Scientist: The target is a phosphopantetheine-binding protein from Halobacteria, possibly just one domain of it.

Target sequence: MAESVSDTIQNIIATVTRVDTDEFDGDTHFQDDLDVASLQIVEIAELTIQEVDGVVEIPDDDLVELETVADFTAYVEERAEPKAAN

Starting binder: SELSPEEREEFEARLQTLKEHVEALKKLAERIETEDDVEPLAEEAFEFFEAAREIVASLSLEELREASQVIRAAARTRIRIERALAEHEKRKAQ

The predicted pose of the binder on its target:
């Protein structure tokens, strides 16, 4: 079974923040709940660009509007390309 | 531009410092990828990342937009260093 975009995003967030994936969910806020600094938000975005096919950029104007894990995940899901056809 | 001349001079100085920190971090990344004794390198990298984080935290929204390329370079370099440290831990465990 191919890893979903949501699973990929959760792993990226966990990697950057060092918070386990079972400690947050889609309703979690990057700043208020995870205390994510501005540099860390950019780290999450850059790692997503590297790991998710089809996501070639996440402009700053869009990034500042993505307040929760779910907001970020939906943004990426809308832009991601399927990896392999099934 | 929305920056006054004084604000622009201060921003340019902070941006230059940030660029220098990113260049130092890139050199540390290369050393961490190749050397066996990475603990002092990781400690040094942590200090540069903390300094970079403080600079980025001091920037206004307008300054963040102008510094975006450098901030993204800092983020990519941190990703590179964390991967290098993880790879070193895997080799050490074997």

All structures and effects of sequence changes here are computed, not measured.

The first trial is L64M, in the binder's third helix. What happens?

Colleague: It is a large predicted gain and becomes the running best. Leu64 has no stable contact, whereas the longer, flexible methionine reaches target Ser38. Binder Val56 also settles against target Leu39, and binder Ala75 against target Glu46.

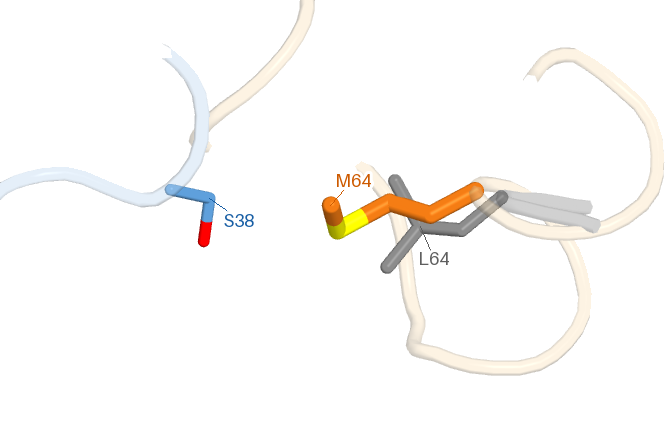
L64M beside target Ser38, with the old side chain gray, the new one orange and target residues blue. Each close-up shows one of several predicted models, with close polar atoms joined by dashes; some don't hold up in repeat predictions, and the text doesn't count them.

Scientist: What about M64L with R65M next door?

Colleague: The calculation disfavors the pair. Leucine gives up target Ser38, and Met65 trades arginine's salt bridge to target Asp61 for packing on target Asp60. Undoing the earlier gain could account for the loss, so the effect of R65M is unclear.

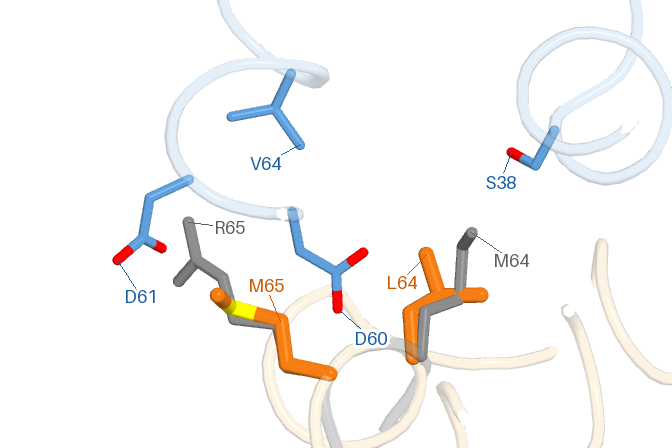
R65M and M64L with target Ser38, Asp60, Asp61 and Val64.

Scientist: And I79S, farther along that helix?

Colleague: That is expected to reduce affinity sharply. Ile79 rests against target Glu46 and Leu47, and with serine the binder has no reliable placement. A small polar side chain probably cannot cover that surface.

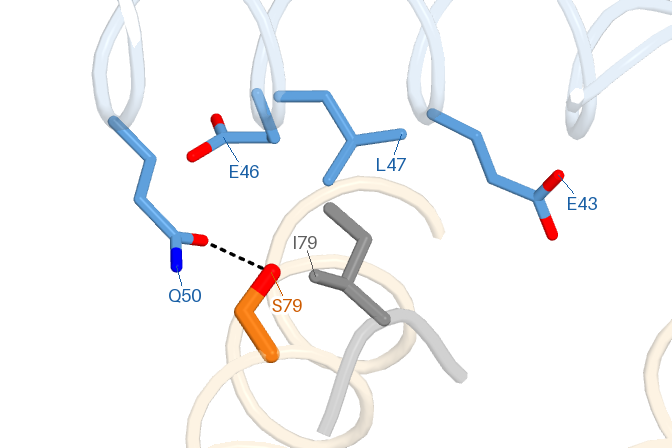
I79S with target Glu43, Glu46, Leu47 and Gln50.

Scientist: How does I71V with I79M fare?

Colleague: It is a large predicted loss, with the binding mode uncertain. Ile71 lies against target Val42, and valine shortens it, while Met79 replaces a branched side chain with a more flexible one. Both remain hydrophobic, and their effects cannot be separated here.

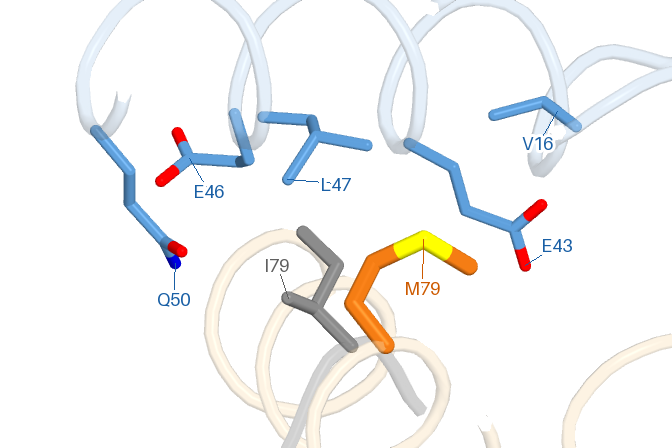
I79M with target Val16, Glu43, Glu46, Leu47 and Gln50.

Scientist: Next come A52M in the second helix, I71M and R76Y.

Colleague: The calculation strongly disfavors them and yields no dependable arrangement. Ala52 only grazes target Leu39, Ile71 meets target Val42, and Arg76 packs and forms a salt bridge with target Glu46. Tyrosine cannot supply that charge, though either methionine might also fit poorly.

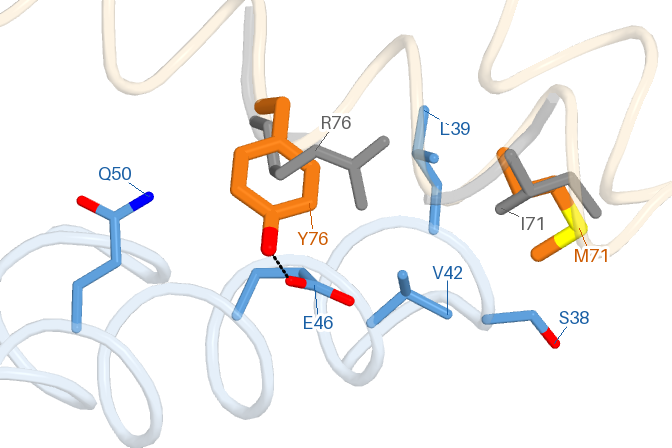
I71M and R76Y with target Ser38, Leu39, Val42, Glu46 and Gln50.

Scientist: What if M64L is paired with R76S?

Colleague: Predicted affinity falls steeply, and the binder's position is unresolved. Serine lacks the reach and charge that Arg76 offers target Glu46. But removing Met64 from target Ser38 is already costly, so this says little about serine itself.

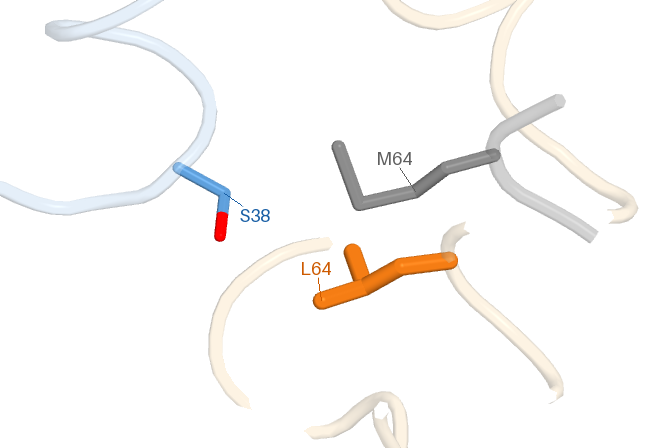
M64L beside target Ser38.

Scientist: What do R72N and A74I do in the third helix?

Colleague: They bring a large predicted loss, with no convincing docking. Arg72 forms salt bridges with target Glu46 and Asp60 and hydrogen-bonds to the backbone of target Ile58. Short, neutral asparagine is unlikely to span those partners. Isoleucine also adds bulk where Ala74 brushes target Leu39.

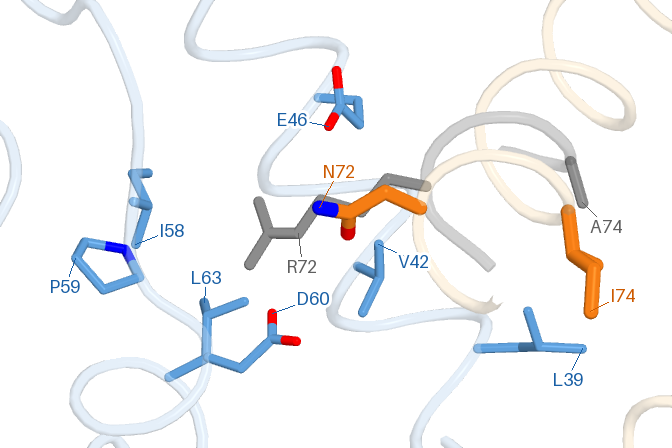
R72N and A74I with target Leu39, Val42, Glu46, Ile58, Pro59, Asp60 and Leu63.

Scientist: And A52Y with R72K?

Colleague: This pair is heavily disfavored by the calculation, and its placement is doubtful. Lysine keeps the charge but lacks arginine's broad guanidinium group, which can engage several partners at once. Alternatively, Tyr52 may be too bulky near target Leu39.

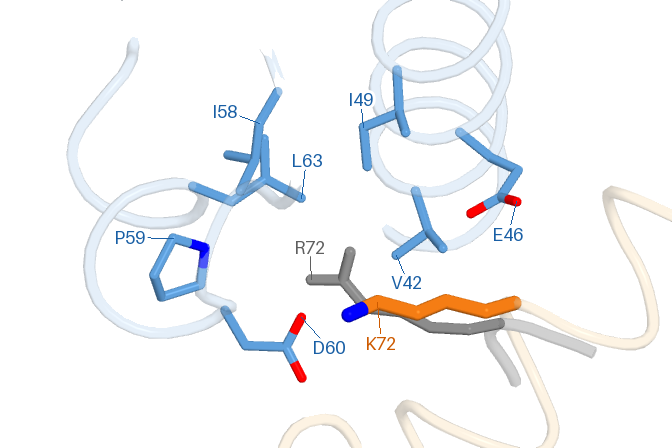
R72K with target Val42, Glu46, Ile49, Ile58, Pro59, Asp60 and Leu63.

Scientist: How about R78K and R83K, late in the third helix?

Colleague: Predicted affinity is essentially unchanged, so the running best stands. Lys78 keeps the packing and salt bridge with target Glu43 and no longer sits close to the like charge of target Arg18. Lys83 keeps the hydrogen bond to target Gln50 but drops the salt bridge to target Glu51. Met64 on target Ser38 and Ala75 on target Glu46 also slip away, so benefits and costs may cancel.

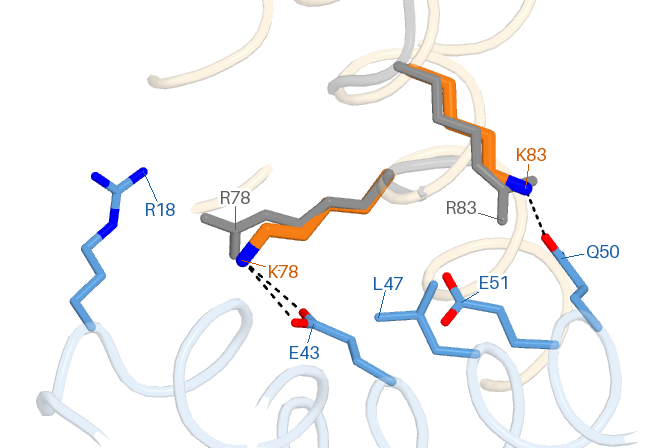
R78K and R83K with target Arg18, Glu43, Leu47, Gln50 and Glu51.

Scientist: What follows from R8L in the first helix, with I71V and R78Q?

Colleague: Together they are expected to reduce affinity. Neither residue at binder position 8 holds a target contact, and Val71 still meets target Val42. Gln78 avoids repulsion from target Arg18 and packs on target Glu43, but without a salt bridge. Binder Phe49 gains target Leu39 and Glu43, and binder Arg53 gains Leu39, while the same Met64 and Ala75 contacts lapse. No single cause stands out.

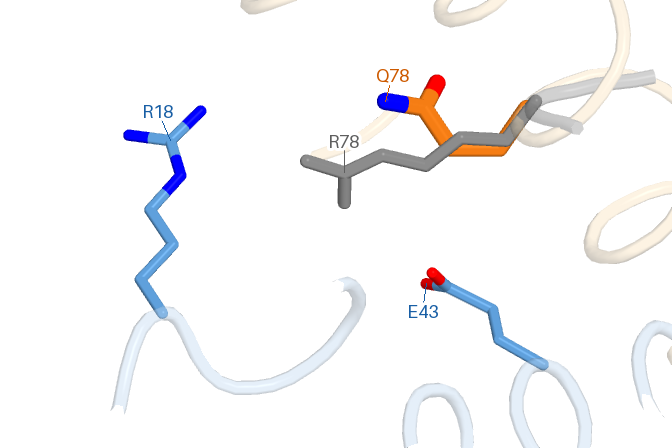
R78Q with target Arg18 and Glu43.

Scientist: What about A75I alone?

Colleague: The predicted loss is large, and the binder finds no trustworthy position. Ala75 nestles against target Val42, Glu43 and Glu46. Isoleucine probably needs more room than that close approach allows.

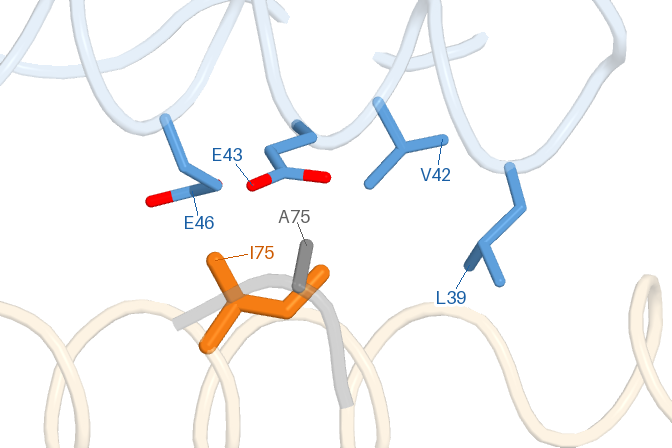
A75I with target Leu39, Val42, Glu43 and Glu46.

Scientist: And its neighbor, A74N?

Colleague: The calculation strongly disfavors it. Both residues only skim target Leu39, so the contacts do not explain this. Asparagine's weaker preference for helices is one possibility.

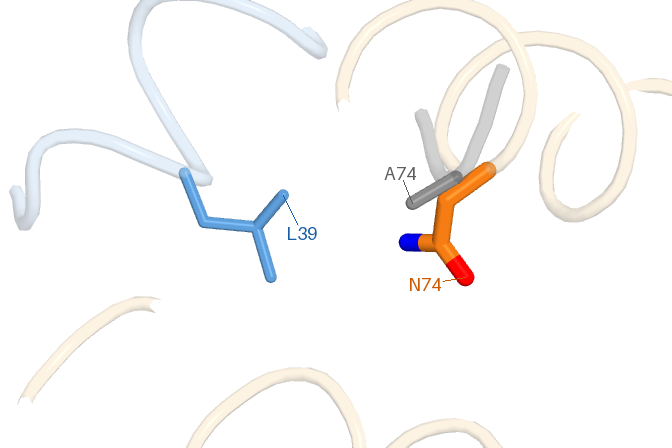
A74N beside target Leu39.

Scientist: What does S68T do, earlier in that helix?

Colleague: It is expected to reduce affinity greatly. Threonine keeps serine's hydrogen bond to target Asp60, so no lost contact accounts for it. Its extra methyl group may sit awkwardly in the helix.

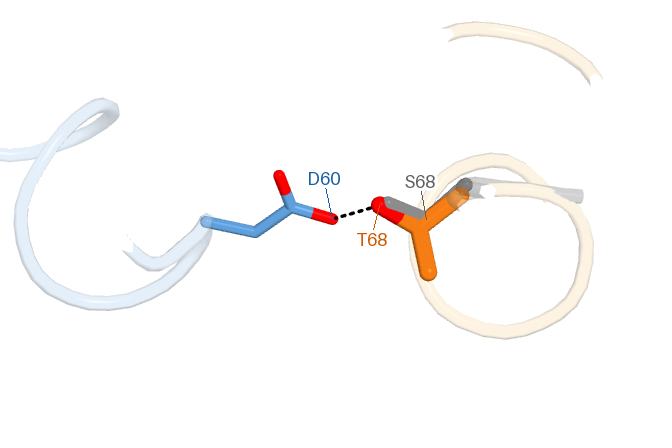
S68T beside target Asp60.

Scientist: And M64T?

Colleague: A large predicted loss results. Like leucine, threonine makes no lasting contact, which suggests that methionine's reach toward target Ser38 is useful.

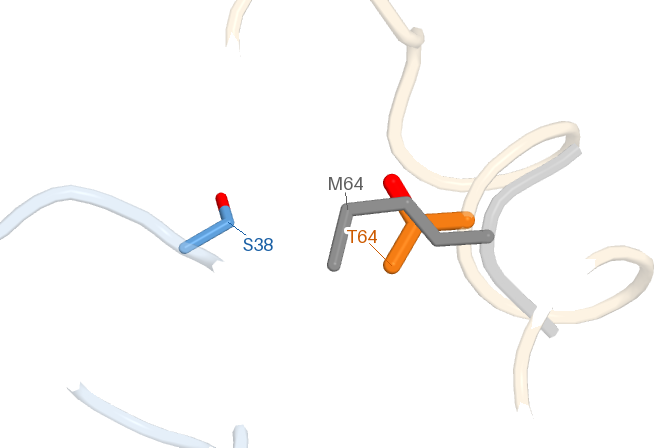
M64T beside target Ser38.

Scientist: How does F49Y, in the second helix, do with R83K?

Colleague: The calculation favors the pair, and both enter the running best. Phe49 has no steady contact, but Tyr49 packs on target Leu39 and Glu43, and its hydroxyl allows a hydrogen bond to Glu43. Binder Arg53 also gains Leu39. Lys83 holds target Gln50 but loses Glu51, while Arg78 loses its salt bridge to target Glu43 and Ala75 leaves target Glu46. Tyrosine is a plausible source of the gain, though it is not tested alone.

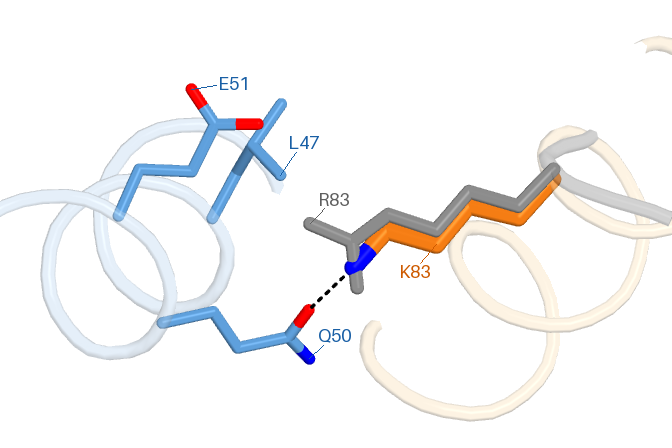
R83K with target Leu47, Gln50 and Glu51.

Scientist: What does I79F do on that background?

Colleague: It is a predicted loss. The ring keeps target Leu47 and reaches Val16 and Glu43, but leaves Glu46. Binder Arg78 gains bonds to target Glu43 and the Val16 backbone, and Ala75 regains target Glu46, yet Lys83 loses target Gln50. The bulkier ring may shift the helix unhelpfully despite the new contacts.

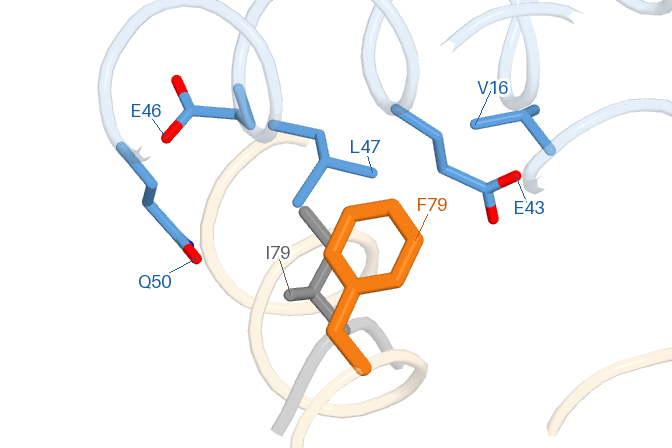
I79F with target Val16, Glu43, Glu46, Leu47 and Gln50.

Scientist: And R53I in the second helix, with I71V and R78Q?

Colleague: These are expected to enhance affinity, and all are carried forward. Arg53 lies against target Ala37 and Leu39, whereas Ile53 covers Leu39 and Gln40, a sensible setting for a hydrophobic side chain. Val71 retains target Val42. Gln78 stays on target Glu43 without repelling target Arg18, and here there is no salt bridge to sacrifice. Binder Ala74 now packs on target Leu39, and Ile79 on target Glu43. I71V and R78Q were disfavored alongside R8L, but the background also differs, so R53I cannot take sole credit.

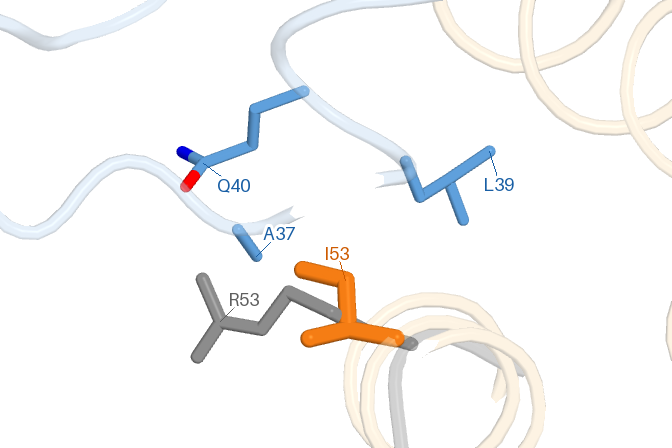
R53I with target Ala37, Leu39 and Gln40.

Scientist: Which design is best overall?

Colleague: That last one, with F49Y, R53I, L64M, I71V, R78Q and R83K. It is a large predicted gain over the start, with a confidently modelled interface.

Final binder: SELSPEEREEFEARLQTLKEHVEALKKLAERIETEDDVEPLAEEAFEFYEAAIEIVASLSLEEMREASQVVRAAARTQIRIEKALAEHEKRKAQ

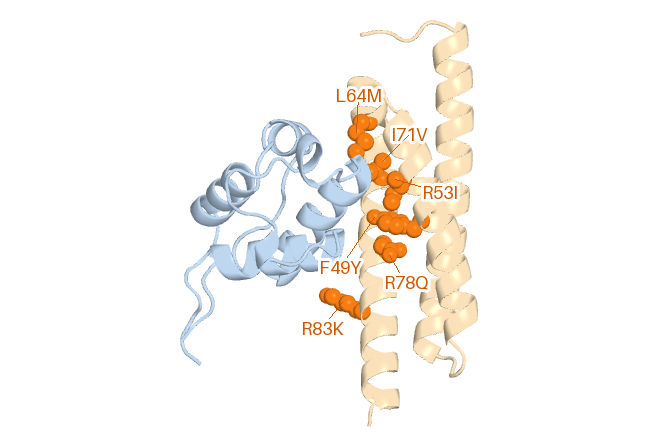
The final complex, with the target pale blue, the binder pale orange and side chains that differ from the start as orange spheres.

Scientist: So what does this target want from a binder?

Colleague: The predictions favor hydrophobic packing along a target helix, combined with charge pairing. Binder Tyr49, Ile53, Val56 and Ala74 gather around target Leu39, with the tyrosine also hydrogen-bonding to target Glu43. Binder Val71 and a small Ala75 meet target Val42, and Ile79 suits target Leu47 better than serine or phenylalanine does. Methionine is preferred at binder position 64, although its contact with target Ser38 is absent from the final model.

For the target's acidic Glu46, Asp60 and Asp61, the favored designs keep binder Arg65, Arg72 and Arg76, though none is replaced alone, plus Ser68 for its hydrogen bond. Near target Arg18 they carry a neutral Gln78 and an acidic Glu82, with Lys83 reaching target Gln50. The predictions argue against bulk at binder position 75, asparagine at 74 and threonine at 64 or 68.